# Fitting a minibinder to a helix-turn-helix domain protein

How does a small protein grip a surface that is oily in some places and charged in others? This site on a helix-turn-helix domain protein mixes leucines, prolines and a phenylalanine with lysine, arginine, glutamate and exposed backbone. Polar groups give up water when a partner covers them, and need something in return.

The target sequence: MPAHSPKFLFGKSIRTLREERGYSQEELAERAGLHRNYVGGIERGERNVGLENIVKLAKALSVKSRDLFESLP

The starting minibinder, 91 residues long: SDDFYYFEKVREEGNLILLRWVDEDGNIYYQVFIFDEDDELIAMYEFVAKKGGKPILRSHEVLDGYDDAEEMKKLYEKAYNLAEKVNKELQ

Every structure and every effect on binding described here comes from computation, not from measurement. Each candidate is made from the best design so far, the incumbent, and compared with it. Residues belong to the binder unless marked as the target's.

## 1. Y6H+F7H+E61L

Problem: Y6 grazes target A3, F7 rests on target P6 and L9, and E61 hydrogen-bonds to the backbone of target L51. Is Y6H+F7H+E61L worth pursuing?

Solution: No, it is predicted to bind worse. Both histidines merely brush target P6, which W21 no longer covers. L61 touches target L51 but cannot make the side-chain hydrogen bond. Any of these losses could contribute.

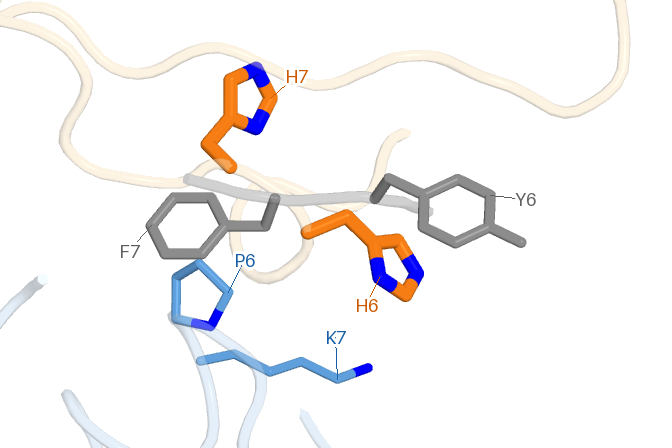
F7H and Y6H near target P6 and K7, with the old binder laid onto the new pose, old side chains gray, new ones orange and target residues blue. Each close-up shows one of several predicted models, with close polar atoms joined by dashes; the text follows the consensus of the predictions, so the two can differ.

## 2. F7P+D39N

Problem: F7 covers target P6 and L9. In another loop, D39 lies against target K64 and R66, holding the latter by a salt bridge and a backbone hydrogen bond. Which way does affinity move with F7P+D39N?

Solution: Upward, in the prediction, and this becomes the incumbent. P7 lightly touches target P6, L9 and P73. N39 keeps the packing and backbone bond, so the salt bridge seems dispensable. Proline may stiffen its loop, but neither replacement is tested alone.

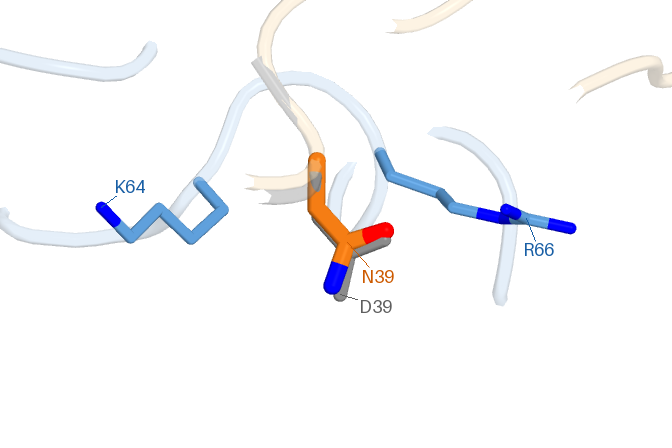
D39N beside target K64 and R66.

## 3. F35R+E61T

Problem: F35, on strand 3, lies against target S65, R66 and F69, while E61, on strand 5, bonds to target L51. How would you summarise the consequence of F35R+E61T?

Solution: Greatly reduced predicted binding. No reliable pose emerges, so the new contacts are unknown. Putting a positive charge beside target R66 in place of an aromatic ring is a plausible cause.

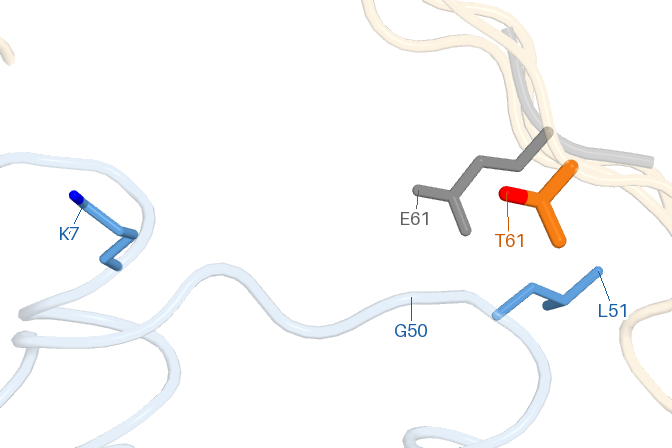
E61T with target K7, G50 and L51.

## 4. W21Q+D23Q+E40Y

Problem: On strand 2, W21 covers target P6 and D23 has no lasting contact. Loop residue E40 forms a salt bridge with target K64 and hydrogen-bonds to target S65. Does W21Q+D23Q+E40Y bind more poorly, as a colleague suspects?

Solution: Yes, far more poorly in the model. Neither glutamine holds the target, and Y40 leans on target K64 without the polar bonds. Losing either the tryptophan ring or the carboxylate could be costly.

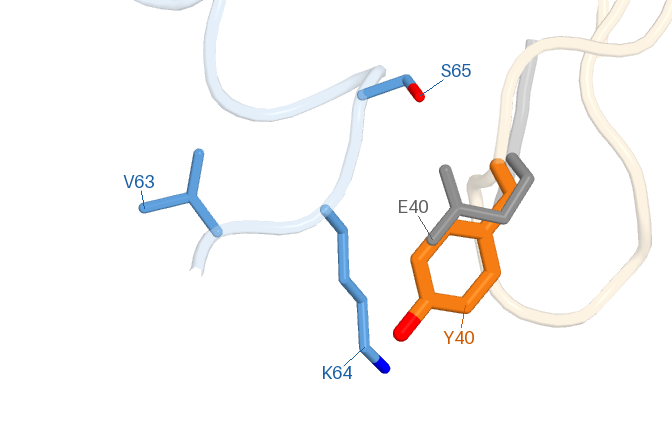
E40Y beside target V63, K64 and S65.

## 5. D23S+Q31V+E40A

Problem: D23 and strand 3's Q31 have no steady target partners, while E40 bonds to target K64 and S65. Is D23S+Q31V+E40A worth taking further?

Solution: No, computed binding is worse. S23 grazes target H4 and V31 meets target P6, but A40 only brushes target S65. The added packing apparently cannot repay the loss of the glutamate's bonds.

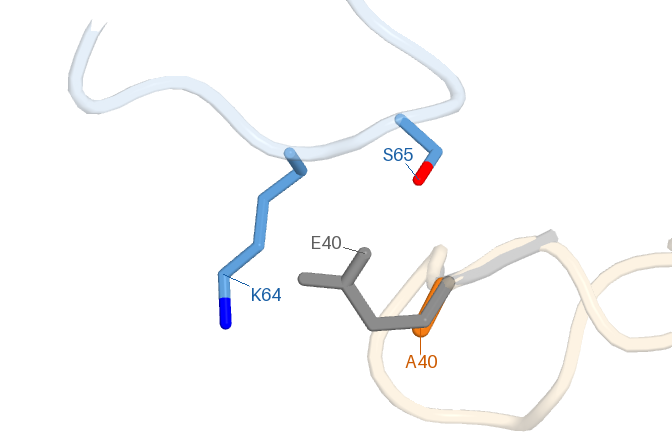
E40A beside target K64 and S65.

## 6. E24P+A43L+E61D

Problem: Loop residue E24 makes no steady contact, A43 on strand 4 grazes target L51, and E61 bonds to that leucine's backbone. Where does E24P+A43L+E61D send affinity?

Solution: Downward, by prediction. Yet D61 keeps the bond and packing, L43 still grazes target L51, and P24 stays unengaged. The contacts do not explain the decline.

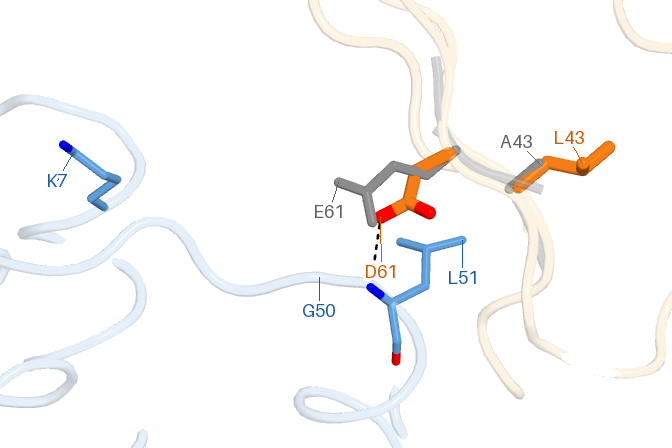
E61D and A43L near target K7, G50 and L51.

## 7. W21S+V22I+N39W

Problem: W21 covers target P6, V22 has no target partner, and N39 touches target K64 and pairs backbones with target R66. How would you sum up W21S+V22I+N39W?

Solution: Sharply reduced binding is predicted. S21 only grazes target H4, I22 stays unengaged, and W39 touches target R66 without the backbone bond. The pose shifts: F33 gains target F10, but G14 and I17 lose target R66, and E40 loses its packing against target K64. A shrunken position 21 or a bulky position 39 may unseat the binder.

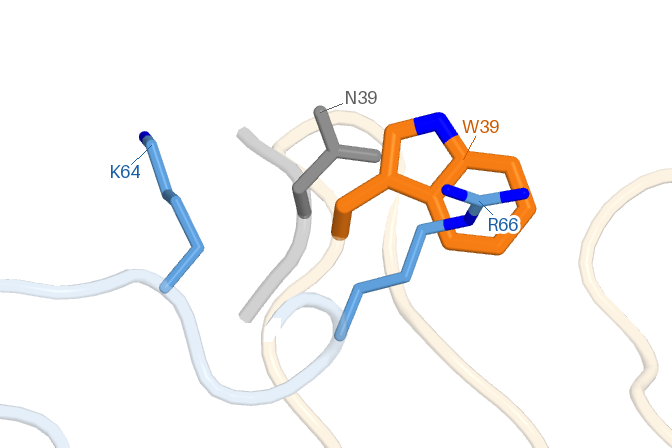
N39W beside target K64 and R66.

## 8. Y5T+G14W+D23V

Problem: In the loops, Y5 rests on target P6 and the backbone of G14 bonds to target R66. D23 is unengaged. Is a colleague right to expect weaker binding from Y5T+G14W+D23V?

Solution: No, predicted binding is comparable, and the incumbent stays. T5 and V23 have no steady contacts, while W14 keeps the bond, which needs only its backbone. K9 gains target L72 and P73 as F35 loses target S65, so gains may offset losses.

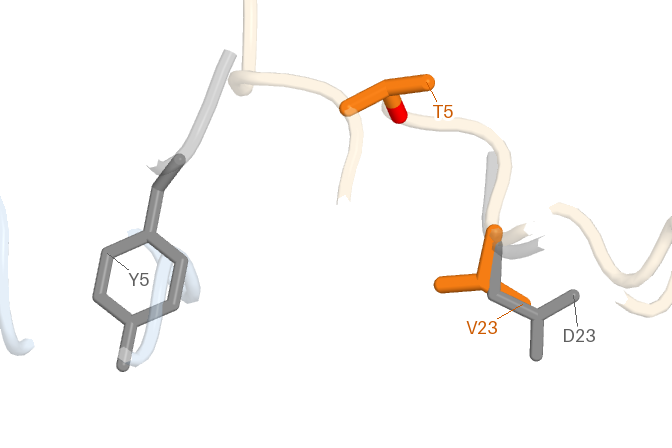
Y5T and D23V, with the old binder laid onto the new pose and no target residue near enough to draw.

## 9. D3E+I17T+E40R

Problem: Loop residue D3 is unengaged, I17 on strand 2 lies against target R66 and F69, and E40 bonds to target K64 and S65. Does D3E+I17T+E40R merit pursuit?

Solution: No, it is predicted to bind far worse. E3 remains unengaged, T17 scarcely reaches target R66, and R40 puts a positive charge near target K64. Repulsion and lost packing probably outweigh a new backbone bond from L41 to target S65.

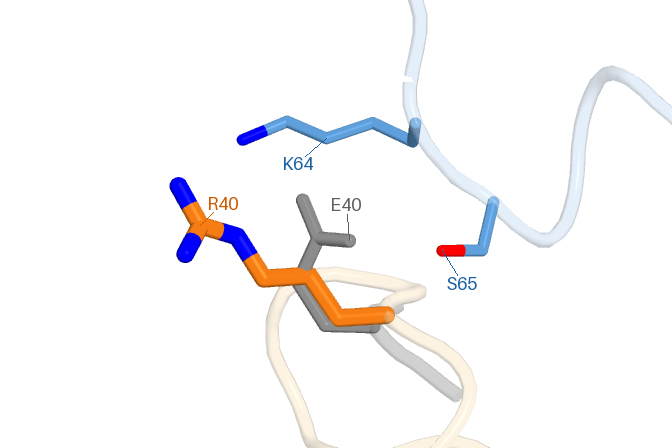
E40R beside target K64 and S65.

## 10. Q31L+F35E+L41Y

Problem: Q31 has no steady contact, F35 meets target S65, R66 and F69, and loop residue L41 nestles against target L51 and I54. Which way does affinity go with Q31L+F35E+L41Y?

Solution: Steeply downward in the calculation, with no trustworthy pose. A carboxylate may suit target F69 poorly, and tyrosine may crowd the space that leucine fills.

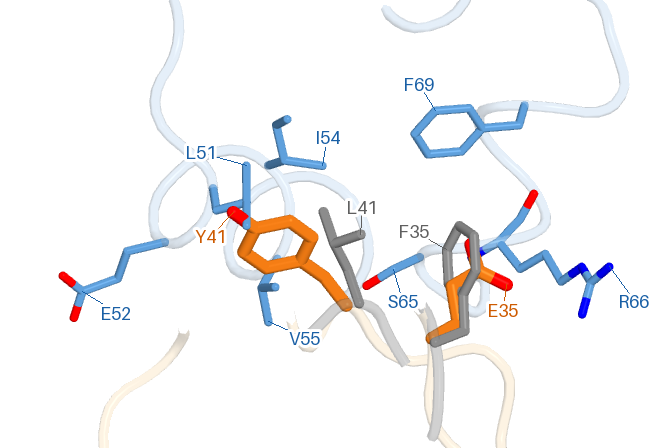
L41Y and F35E laid onto the earlier design's pose, near target L51, I54, S65, R66 and F69.

## 11. Y5N+E12D+Q31I

Problem: Y5 rests on target P6, E12 on strand 1 grazes target R66, and Q31 is unengaged. What, in brief, does Y5N+E12D+Q31I do to binding?

Solution: Predicted binding is essentially unaltered, so the incumbent stays. N5 loses contact, D12 forms a salt bridge with target R66, and I31 meets target P6 and K7. These changes may cancel, or each may matter little.

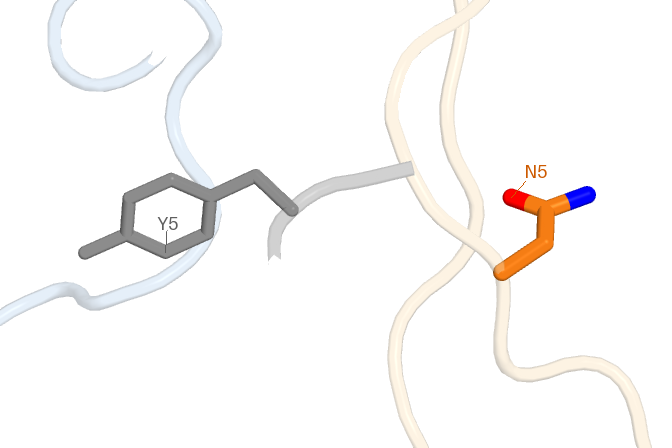
Y5N, with the old binder laid onto the new pose and no target residue within drawing range.

## 12. E8R+E12N+E61Q

Problem: On strand 1, E8 has no steady contact and E12 grazes target R66. E61 bonds to target L51. Does E8R+E12N+E61Q weaken binding, as a colleague thinks?

Solution: No, it is predicted to bind more strongly and becomes the incumbent. R8 brushes target P73, N12 hydrogen-bonds to target R66, and Q61 keeps its bond while adding packing against target G50. Elsewhere, Y6 reaches target P73, P7 meets target S5, and K9 bonds to the backbone of target E70. Amides may help because they shed water more cheaply than carboxylates, though the credit cannot be divided.

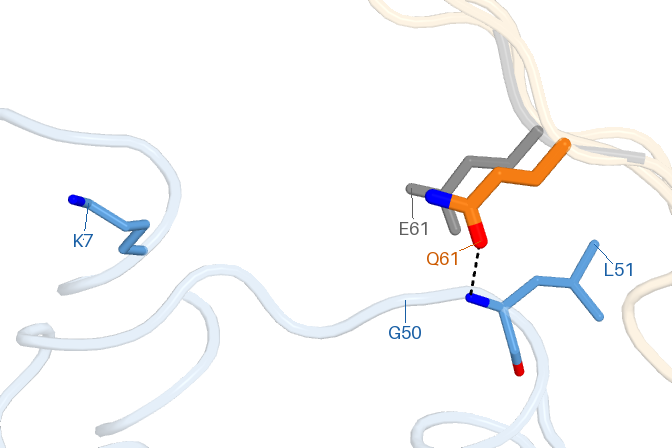
E61Q with target K7, G50 and L51.

## 13. L63A+L82A+N87H

Problem: Loop residue L63 leans on target L51, while L82 and N87, in the binder's helix, have no steady target contact. Is L63A+L82A+N87H worth pursuing?

Solution: Yes, modelled binding is better, and it takes over as incumbent. A63 only skims target L51, A82 and H87 stay unengaged, and Y6 loses target P73. These contacts leave the gain unexplained.

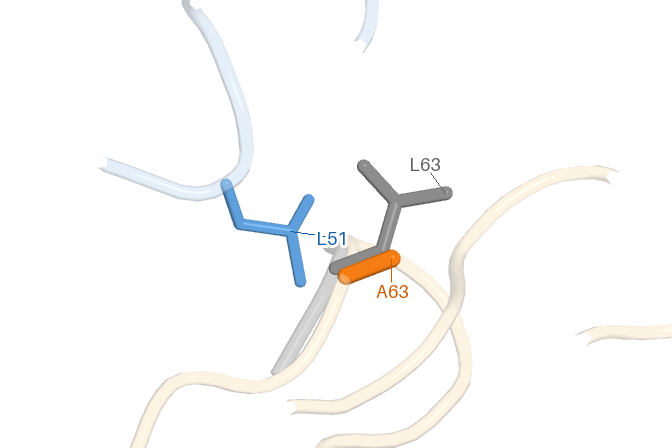
L63A beside target L51.

## 14. Y6T+W21D+L41V

Problem: Y6 now touches and hydrogen-bonds to target H4, W21 covers target P6, and L41 meets target L51 and I54. In which direction does Y6T+W21D+L41V move affinity?

Solution: Far downward, by prediction. T6 meets target P73, D21 bonds to target H4, and V41 keeps target L51 but trades target I54 for target S65. I17, L19 and D23 also gain contacts. Nonpolar cover on target P6 and I54 may be worth more than all these additions.

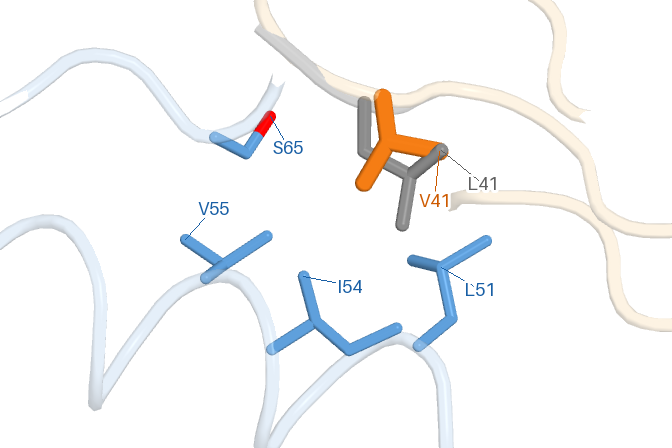
L41V among target L51, I54, V55 and S65.

## 15. Y6I+I34V+E37D

Problem: Y6 bonds to target H4, while I34 on strand 3 and loop residue E37 are unengaged. How would you summarise Y6I+I34V+E37D?

Solution: Computed binding is about the same, and the incumbent remains. V34 and D37 gain no contacts. I6 rests on target H4 without a hydrogen bond, suggesting that this bond adds little.

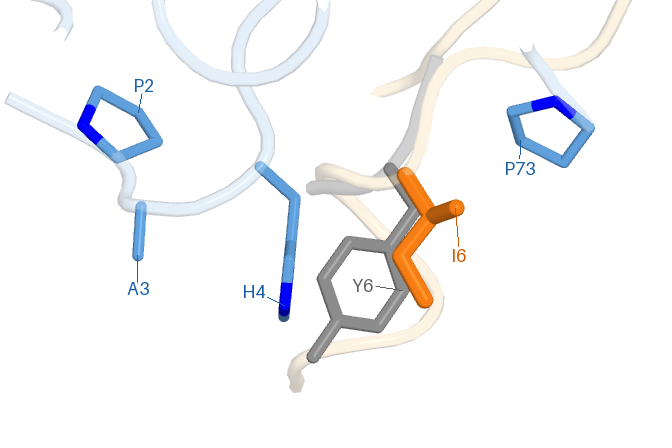
Y6I near target P2, A3, H4 and P73.

## 16. Y6L+K9G

Problem: Y6 bonds to target H4. K9, on strand 1, hydrogen-bonds to the target backbone at F69, E70, L72 and P73, and lies along the last two. Would you agree with a colleague that Y6L+K9G binds more poorly?

Solution: Yes, the prediction supports your colleague. Neither new residue holds the target, and P7 loses target P6 and L9, although L19 picks up that proline. Since position 6 tolerates isoleucine, losing the lysine is the likelier cause.

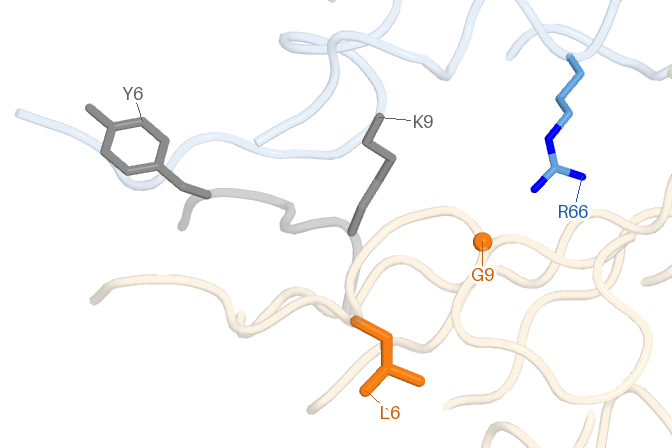
K9G and Y6L with target R66, the old binder laid onto the new pose.

## 17. Y6F+P7A+F35Q

Problem: Y6 bonds to target H4, P7 fits against target H4, S5, P6 and L9, and F35 meets target S65, R66 and F69. Is Y6F+P7A+F35Q worth following up?

Solution: No, predicted binding is far worse, and the pose is too uncertain to read. Every candidate replacing F35 shares this fate, which implicates its ring, although other replacements always accompany it.

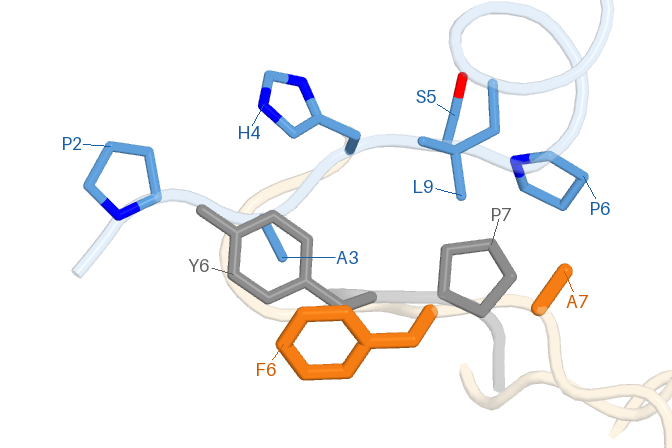
P7A and Y6F near target H4, S5, P6 and L9.

## 18. Y6F+N12L+I17M

Problem: Y6 bonds to target H4, N12 bonds to target R66, and I17 leans on the same arginine. Which way does affinity move with Y6F+N12L+I17M?

Solution: Downward, in the model. F6 still rests on target H4, but L12 has no lasting contact and M17 turns to target F69. A looser hold on target R66 is the likely reason.

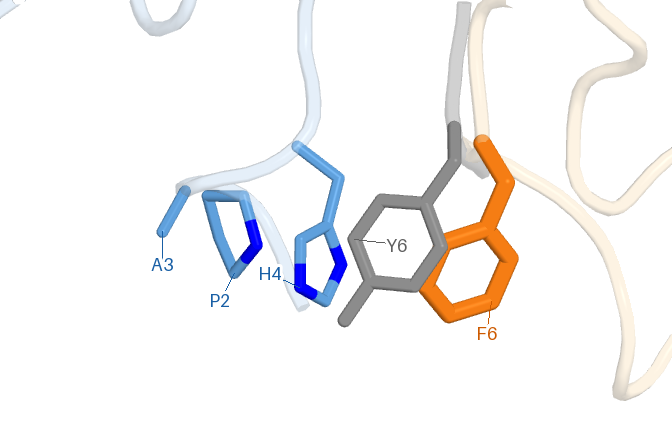
Y6F near target P2, A3 and H4.

## What this target wants

The overall best is candidate 13, predicted to bind far better than the start, with a confidently modelled interface. It carries F7P+D39N, E8R+E12N+E61Q and L63A+L82A+N87H.

Its sequence: SDDFYYPRKVRNEGNLILLRWVDEDGNIYYQVFIFDEDNELIAMYEFVAKKGGKPILRSHQVADGYDDAEEMKKLYEKAYNAAEKVHKELQ

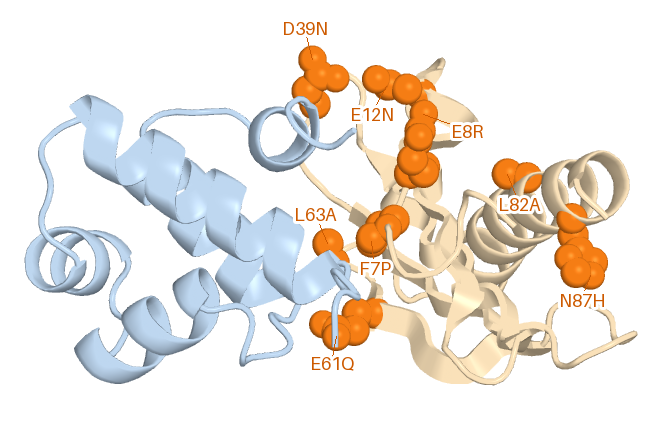
The final complex, with the target pale blue, the binder pale orange and side chains that differ from the start as orange spheres.

Because replacements always come in groups, preferences at single positions are inferences. The predictions favor a nonpolar face: aromatic F33 and F35 against target F69, W21 and P7 against target P6, L19 against target L72, and L41 and M44 against target L51 and I54.

Around that face, they favor well-placed polar groups. Acidic E40 serves target K64 and S65, the long K9 reaches the backbone of the target's tail, and the amide of Q61 bonds to the backbone of target L51. Target R66 is held without a salt bridge, by N12, I17 and the backbones of G14 and N39.

Positions 5, 6, 23 and 31 appear more forgiving. The predictions argue against polar or charged replacements for W21 and F35, removing or reversing the charge of E40, stripping away the K9 side chain, and loosening the hold on target R66, even when new contacts appear elsewhere.